# Side-chain replacements in a nanobody against a DUF2480 protein

The target was a DUF2480 family protein from Chlorobiales.

Target sequence: MDNKALMEFDIQDFLWNGILKESVFREKLEAHNWSQYDGRKVIVKGCGSTPIPTWAYMIVTGYLVQHADKVMYGEACAAVPIFRRAKDTIAADPAENTL

Starting nanobody, numbered sequentially: QVQLQESGGGLVQAGGSLRLSCAASERALSNVVVGWFRQGPGKEREFAAAIVWDDGSTYYADSVKGRFTISRDNDKNTVYLQMNSLKPDDTAVYYCAAMVPTEGSGSGGGELSFYWGQGTQVTVSS

Predicted structure:
Amino acid sequence: MDNKALMEFDIQDFLWNGILKESVFREKLEAHNWSQYDGRKVIVKGCGSTPIPTWAYMIVTGYLVQHADKVMYGEACAAVPIFRRAKDTIAADPAENTL
Amino acid sequence: QVQLQESGGGLVQAGGSLRLSCAASERALSNVVVGWFRQGPGKEREFAAAIVWDDGSTYYADSVKGRFTISRDNDKNTVYLQMNSLKPDDTAVYYCAAMVPTEGSGSGGGELSFYWGQGTQVTVSS
């Protein structure tokens, strides 16, 4: 694999019995292998039968920005960039990753 | 578009305190989560604290629990980070961030917009 393929992170996979239980969610996140995202582009998804609150997305983003080169939110075809790692202090991508 | 402006950074002695502010230049923060991230020299950007605007629920990274307190002022559309018992390892650029959900009006539920501030430098000397 060219390991440049977009990786997905689906928050729905971290629920307990279809419920977002904060203590279980945090425990599963702490145990997750975040190093798999080193140098990768990651899209964060949360659409499903259980509504995912915004704070869950922010906590997940907090883990991913320590590893991934790019973090996006949404479905693959409409993903919105929310973080891009700077390389040698030069801005990496245009428009879609602006502040 | 939400624009975020941090302020309150500066030089402080170890053991000291600072209060950072993050003012939103736009409208209401209903349904918004506002947080603080930080990036120390040669380190990756990391989550520090977040507050759910509507109900005041707060979340902290383990490295700052008990020392930092995030809060909000509804009248000023401003989030604060009170940083106490500062250590040299807290030296970083502190970024305010806002995650703004689109409430399912329009193309569907679950859409988010994410905004970063420009950052404010905090330097803790020994």
């Amino acid at each position: 694999m060219d390991n440049k393929a977009l990786m997905e992170f689906d928050i729905q996979d971290f629920l307990w019995n279809g419920i977002l239980k904060e203590s279980v969610f945090r425990e599963k996140l702490e145990a997750h292998n975040w190093s798999q995202y080193d140098g990768r582009k990651v899209i964060v998804k949360g659409c499903g039968s259980t509504p995912i609150p915004t704070w869950a997305y922010m906590i997940v983003t907090g883990y991913l920005v320590q590893h991934a080169d790019k973090v996006m939110y949404g479905e693959a075809c409409a993903a919105v960039p929310i973080f891009r790692r700077a390389k040698d202090t030069i801005a990496a991508d245009p428009a879609e990753n602006t502040l | 578009q939400v624009q975020l402006q941090e302020s309150g950074g500066g030089l402080v002695q170890a053991g000291g305190s600072l209060r950072l502010s993050c003012a939103a230049s736009e409208r209401a923060l209903s349904n918004v989560v506002v947080g603080w991230f930080r990036q120390g020299p040669g380190k990756e950007r990391e989550f520090a604290a977040a507050i759910v605007w509507d109900d005041g629920s707060t979340y902290y990274a383990d490295s700052v629990k008990g020392r930092f307190t995030i809060s909000r002022d509804n009248d000023k559309n401003t989030v604060y980070l009170q940083m106490n018992s500062l250590k040299p390892d807290d030296t970083a650029v502190y970024y305010c961030a806002a995650m703004v959900p689109t409430e399912g009006s329009g193309s569907g539920g679950g859409e988010l917009s994410f905004y970063w501030g420009q950052g404010t430098q905090v330097t803790v000397s020994s």

All structures and binding outcomes described here were computed, and none was measured in an experiment.

## Methionine 99 to valine, phenylalanine 114 to leucine

In the starting design, the first reference, CDR3 residue Met99 lay against target Thr54, Tyr57 and Met58, and Phe114 against Thr61 and Ile82. The variant ranked far lower. No reliable binding geometry emerged, leaving the cause unclear, and both replacements were dropped.

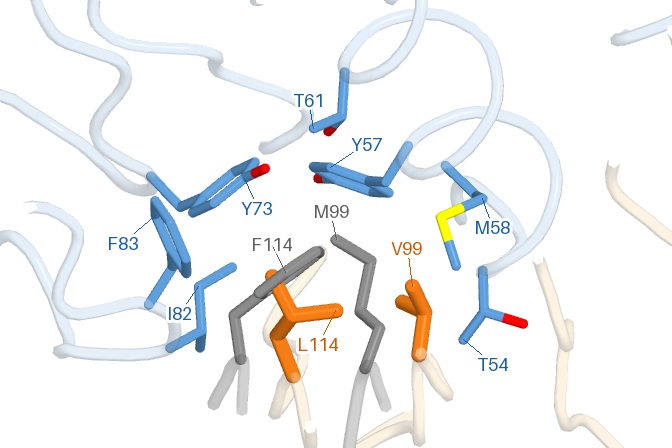
Val99 and Leu114 near target Tyr57, Met58 and Ile82, with old side chains gray, new ones orange and target residues blue. Here and below, any dashes link polar atoms that lie close in one sampled model; the text counts only contacts that most of the models share.

## Valine 33 to threonine, proline 101 to tyrosine, phenylalanine 114 to leucine

Val33 in CDR1 packed against target Thr54, Trp55 and Met58. Pro101 grazed Thr54, and Phe114 met Thr61 and Ile82.

This variant outperformed the reference in silico and succeeded it. In a shifted pose, Thr33 kept valine's packing and added hydrogen bonds to Thr54 and the Trp55 backbone. Tyr101 brushed Thr54 and Tyr73, while Leu114 retained Ile82. Adding a hydroxyl to a valine-like shape plausibly helped, though no replacement was isolated.

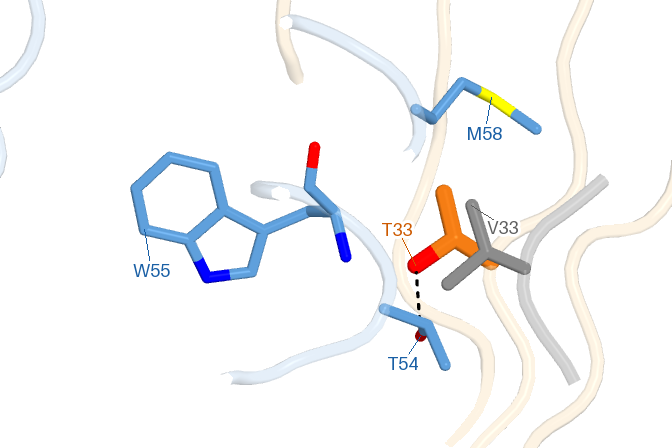
Valine 33 to threonine beside target Thr54, Trp55 and Met58.

## Tyrosine 101 to threonine

Tyr101 in CDR3 made only glancing contact with target Thr54 and Tyr73. Predicted affinity fell on its replacement, so tyrosine stayed. Thr101 packed against Thr54, and the contacts do not readily explain the loss.

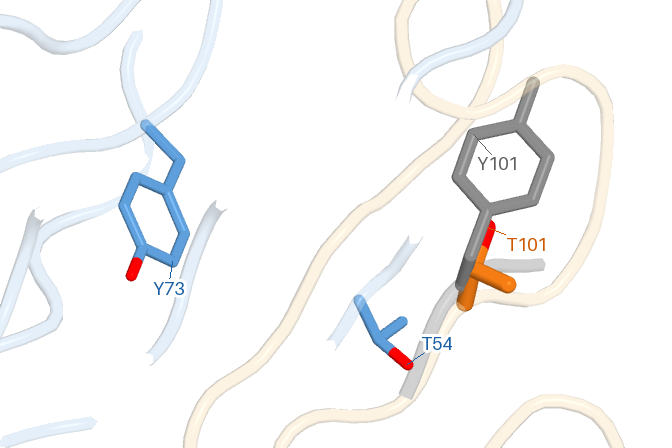
Tyrosine 101 to threonine with target Thr54 and Tyr73.

## Glutamate 111 to isoleucine

Glu111 in CDR3 skimmed target Tyr73. The replacement was predicted to be tolerated, without benefit, and was not kept. Ile111 found no steady partner, although a shift in pose brought binder Tyr101 and Gly110 to target Ala76 and gave binder Asn31 a backbone hydrogen bond to Thr54.

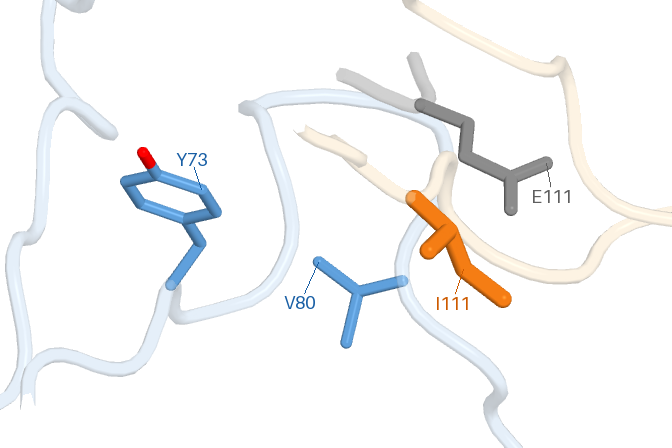
Glutamate 111 to isoleucine with target Tyr73 and Val80.

## Tyrosine 59 to phenylalanine

Tyr59 in CDR2 rested on target Glu22 and Trp55 and hydrogen-bonded to the latter. The variant ranked higher and became the reference. Phe59 gave up that bond, kept both packing partners and also reached Ile59 of the target. A wholly nonpolar ring probably suited this patch, since a partly buried hydroxyl can cost more in lost water contacts than its hydrogen bond repays.

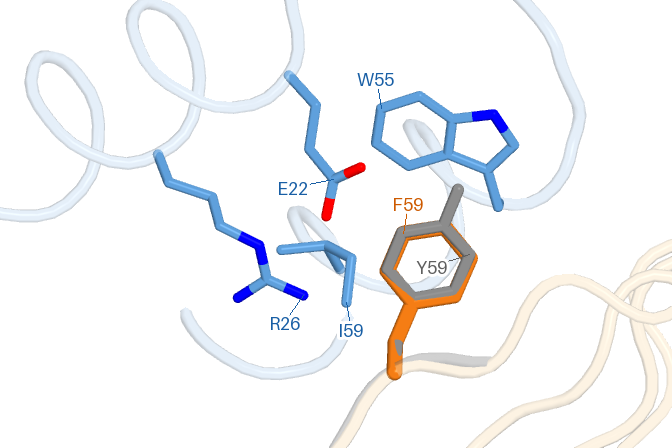
Tyrosine 59 to phenylalanine among target Glu22, Trp55 and Ile59.

## Phenylalanine 59 to tryptophan, alanine 98 to leucine, leucine 114 to isoleucine

Phe59 covered target Glu22, Trp55 and Ile59. In CDR3, Ala98 grazed Met58 and Leu114 met Ile82.

The combination underperformed in silico and was set aside. Trp59 extended the ring's contacts to Arg26, Leu98 had no steady partner, and Ile114 stayed on Ile82. Broader contact thus did not ensure improvement, but the loss could not be assigned to one replacement.

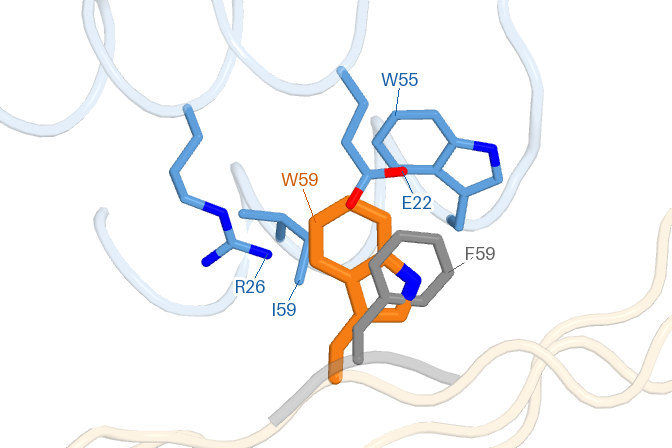
Phenylalanine 59 to tryptophan among target Glu22, Arg26, Trp55 and Ile59.

## Asparagine 31 to isoleucine

Asn31 in CDR1 lightly touched target Thr54. Its replacement was predicted to be severely damaging, and the reference stood. Ile31 held no steady contact, the pose moved, and binder Thr33 lost its packing on Thr54 and its backbone hydrogen bonds with Thr54 and Trp55. Asparagine may have supported the loop shape that presented Thr33.

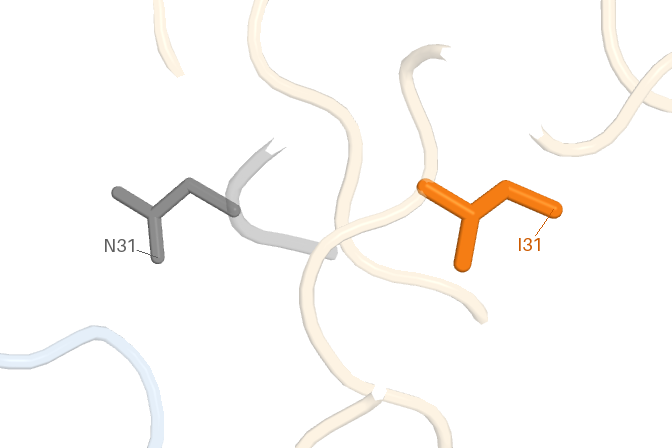
Asparagine 31 to isoleucine, with the old binder laid onto the new pose.

## Threonine 33 to isoleucine, phenylalanine 59 to tyrosine, leucine 112 to proline

Thr33 hydrogen-bonded to target Thr54 and Trp55, Phe59 lay on Glu22, Trp55 and Ile59, and Leu112 in CDR3 met Tyr57 and Tyr73.

Predicted affinity fell sharply, and none was retained. The variant could not be placed with confidence. Isoleucine lacks a hydroxyl, tyrosine had already ranked lower at 59, and proline restricts the backbone, so any could have contributed.

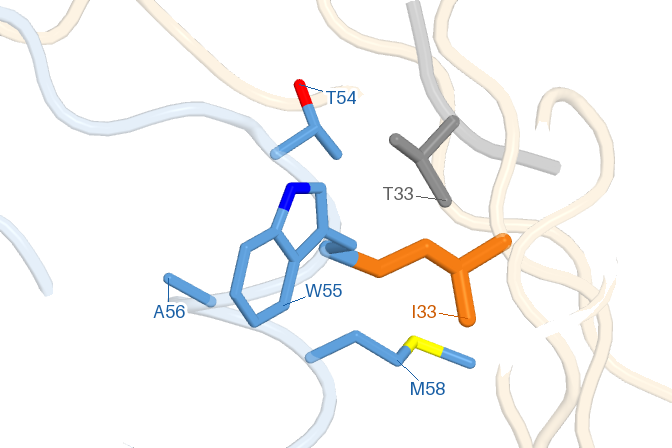
Threonine 33 to isoleucine near target Thr54, Trp55 and Met58.

## Phenylalanine 59 to valine, leucine 112 to lysine, leucine 114 to phenylalanine

Phe59 contacted target Glu22, Trp55 and Ile59, while Leu112 leaned on Tyr57 and Tyr73, and Leu114 on Ile82.

The variant was expected to be a much weaker binder and was discarded. Val59 no longer reached target Ile59, Lys112 set a charged side chain against the two tyrosines, and Phe114 exchanged Ile82 for Met58, Thr61 and Gly62. These changes apparently outweighed gains elsewhere, including a salt bridge from binder Asp62 to target Arg26.

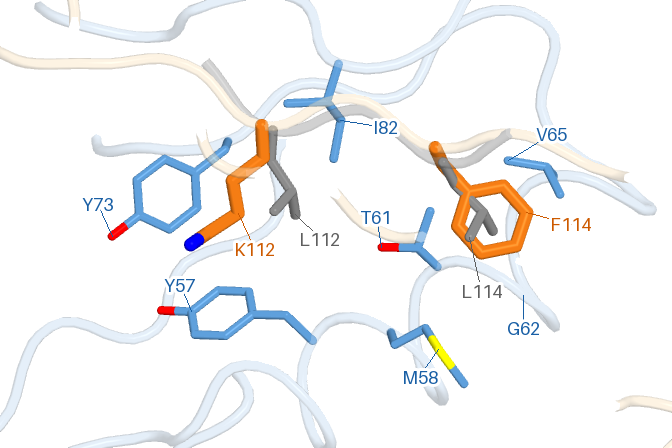
Leucine 112 to lysine and leucine 114 to phenylalanine near target Tyr57, Thr61, Tyr73 and Ile82, with the old binder laid onto the new pose.

## Alanine 97 to proline

Ala97, at the base of CDR3, just reached target Met58. The variant ranked far lower, so alanine remained. Pro97 made the same faint contact. Proline lacks a backbone amide hydrogen and may instead have disturbed the strand leading into the loop.

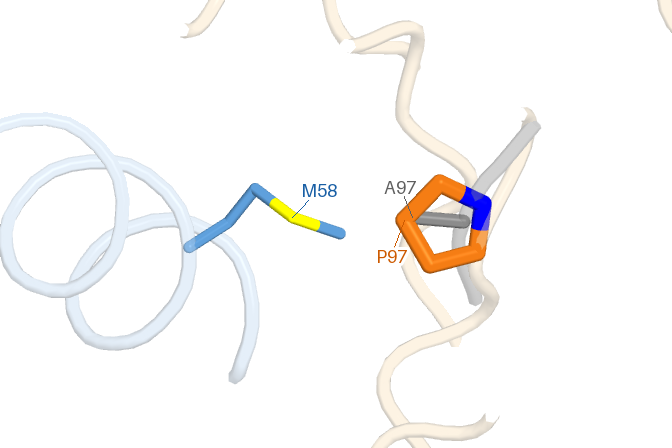
Alanine 97 to proline beside target Met58.

## Threonine 33 to serine, methionine 99 to asparagine, glycine 110 to methionine

Thr33 packed on target Thr54, Trp55 and Met58 alongside its hydrogen bonds. Met99 met Thr54, Tyr57 and Met58, and Gly110 in CDR3 had no steady partner.

Together the replacements were predicted to be damaging and were not adopted. Ser33 preserved the hydrogen bonds, but both it and Asn99 packed only on Thr54, and Met110 remained unengaged. Reduced nonpolar cover around Met58 was a likely cost, despite some new packing elsewhere.

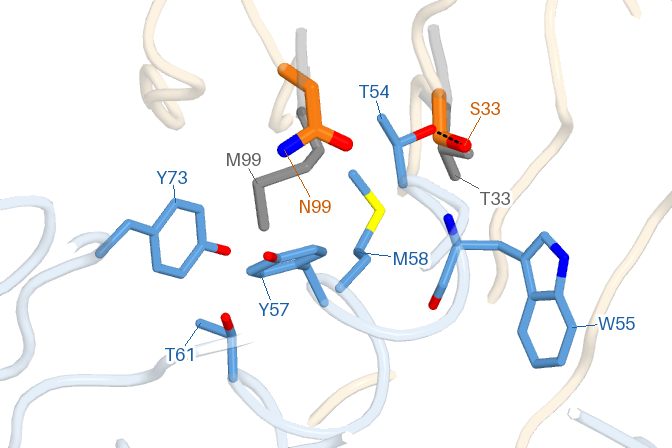
Threonine 33 to serine and methionine 99 to asparagine near target Thr54, Trp55 and Met58.

## Valine 32 to threonine, threonine 33 to serine, phenylalanine 59 to alanine

Val32 in CDR1 brushed target Thr54, while Thr33 and Phe59 both lay against Trp55. The variant underperformed badly in silico and was abandoned. It had no dependable pose, although trimming two side chains that covered Trp55 offered a possible explanation.

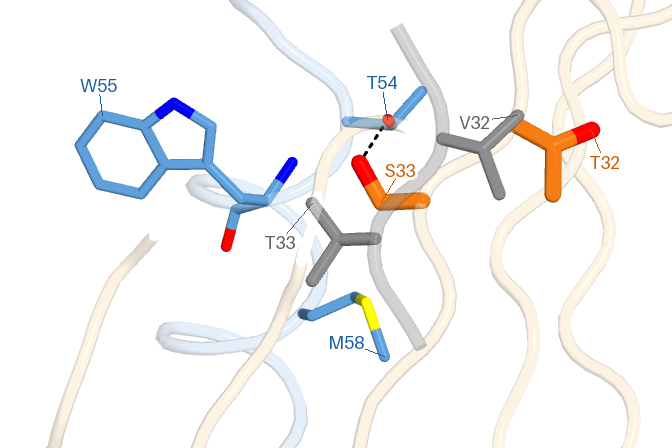
Valine 32 to threonine and threonine 33 to serine near target Thr54, Trp55 and Met58.

## Valine 52 to leucine, alanine 97 to leucine, glycine 110 to leucine

Val52 in CDR2 packed on target Trp55, Ala97 grazed Met58, and Gly110 had no lasting contact. Predicted affinity dropped steeply, leaving the reference unchanged. The binding geometry was uncertain, so crowding by the larger side chains remained a conjecture.

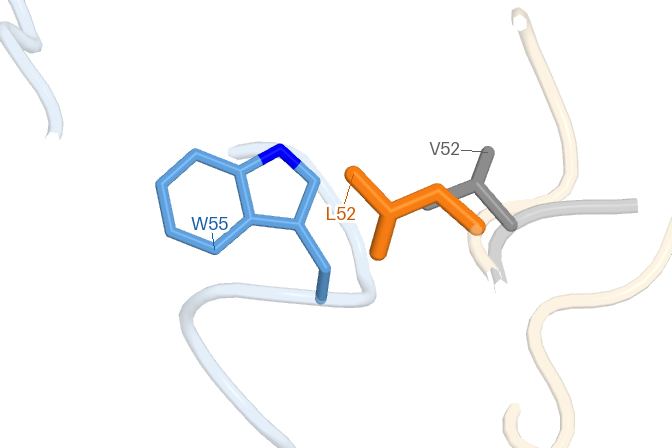
Valine 52 to leucine beside target Trp55, with the variant laid onto the earlier design's pose.

## Methionine 99 to valine, glutamate 103 to arginine

Met99 lay against target Thr54, Tyr57 and Met58, whereas Glu103 in CDR3 had no steady partner. The pair was predicted to be advantageous and entered the reference.

Val99 kept Thr54 and Met58 and traded Tyr57 for Tyr73, while binder Phe37 and Leu114 gained contact with target Thr61. The shorter side chain may have allowed closer seating. Arg103 made no stable contact, but its charge reversal could also have mattered. Val99 and Leu114 had ranked far lower together in the starting design, so their value evidently depended on the surrounding sequence.

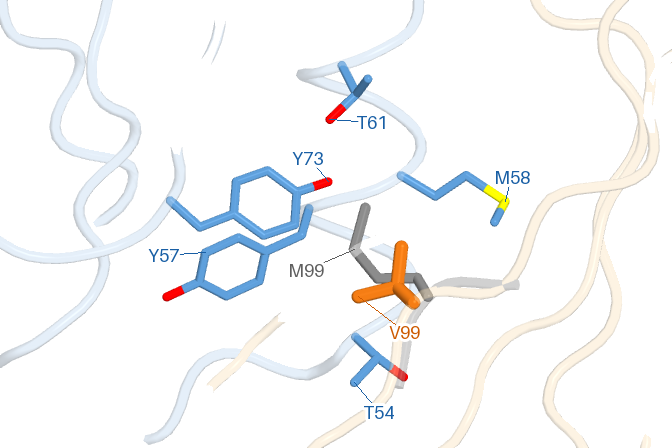
Methionine 99 to valine among target Thr54, Tyr57, Met58 and Tyr73.

## Leucine 114 to isoleucine

Leu114 now spanned target Thr61, Tyr73 and Ile82. The variant was expected to be a weaker binder, and leucine was retained. Ile114 lost Thr61, suggesting that branching nearer the backbone fitted this site less well despite an equal size.

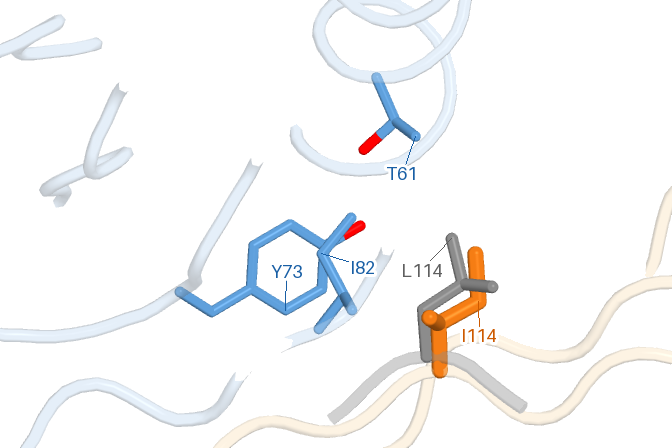
Leucine 114 to isoleucine among target Thr61, Tyr73 and Ile82.

## Glycine 110 to serine, glutamate 111 to arginine

Gly110 lacked a steady contact, and Glu111 rested on target Val80. Predicted affinity was essentially unchanged, and neither replacement was kept. Ser110 stayed unengaged and Arg111 also met Val80, suggesting that charge mattered little there.

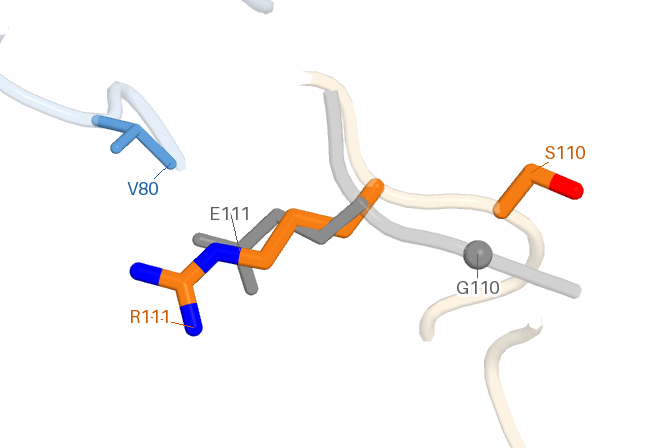
Glycine 110 to serine and glutamate 111 to arginine near target Val80.

## Glycine 110 to serine

Gly110, with no regular target partner, was replaced alone. The variant ranked about level with the reference, which stood. Ser110 made no steady contact either, and binder Asp62 ceased to lie near the like-charged target Glu30, without evident benefit.

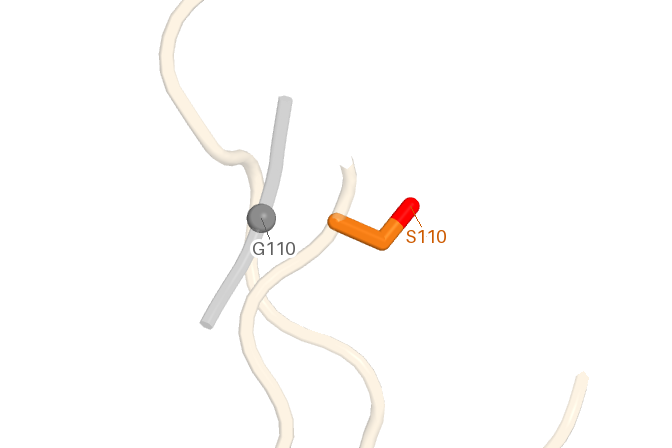
Glycine 110 to serine, with no target residue close enough to be drawn.

## What the target favored

The best design carried Thr33, Phe59, Val99, Tyr101, Arg103 and Leu114. It ranked far above the start, with moderate confidence in its modelled interface.

Final sequence: QVQLQESGGGLVQAGGSLRLSCAASERALSNVTVGWFRQGPGKEREFAAAIVWDDGSTFYADSVKGRFTISRDNDKNTVYLQMNSLKPDDTAVYYCAAVVYTRGSGSGGGELSLYWGQGTQVTVSS

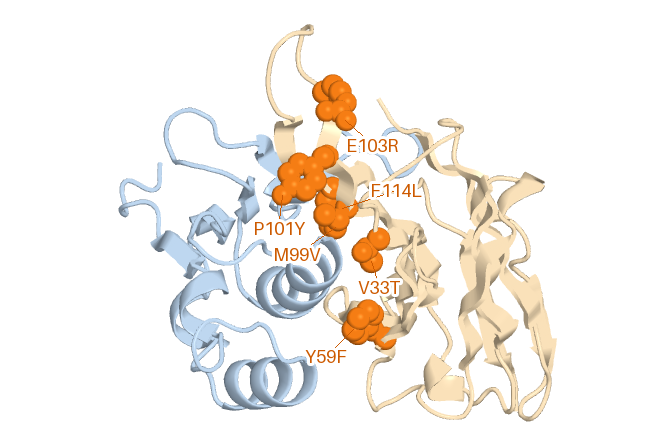
The final complex, with the target pale blue, the binder pale orange and side chains that differ from the start as orange spheres.

The predictions favored nonpolar cover of the target helix bearing Thr54, Trp55 and Met58, anchored by a small hydrogen-bonding residue. Binder Thr33 supplied both packing and hydrogen bonds, Val52 and the hydroxyl-free ring of Phe59 covered Trp55, and the compact Val99 met Met58. Leucines at binder positions 112 and 114 suited the patch formed by target Tyr57, Thr61, Tyr73 and Ile82.

The unchanged framework completed the interface. Its Phe37 and Phe47 packed on the same helix, Glu44 formed a salt bridge with target Arg85, and Arg45 and Trp116 hydrogen-bonded to target Gln66 and the Ile82 backbone, respectively.

On the binder, the predictions disfavored isoleucine at 31 or 114, proline at 97, threonine at 101 and tyrosine at 59. Shrinking residue 33 or 59 and changing Leu112 also ranked lower, though only in combinations. Positions 110 and 111 offered latitude, whereas Asn31, Ala97 and Tyr101 appeared worth preserving despite their sparse contacts.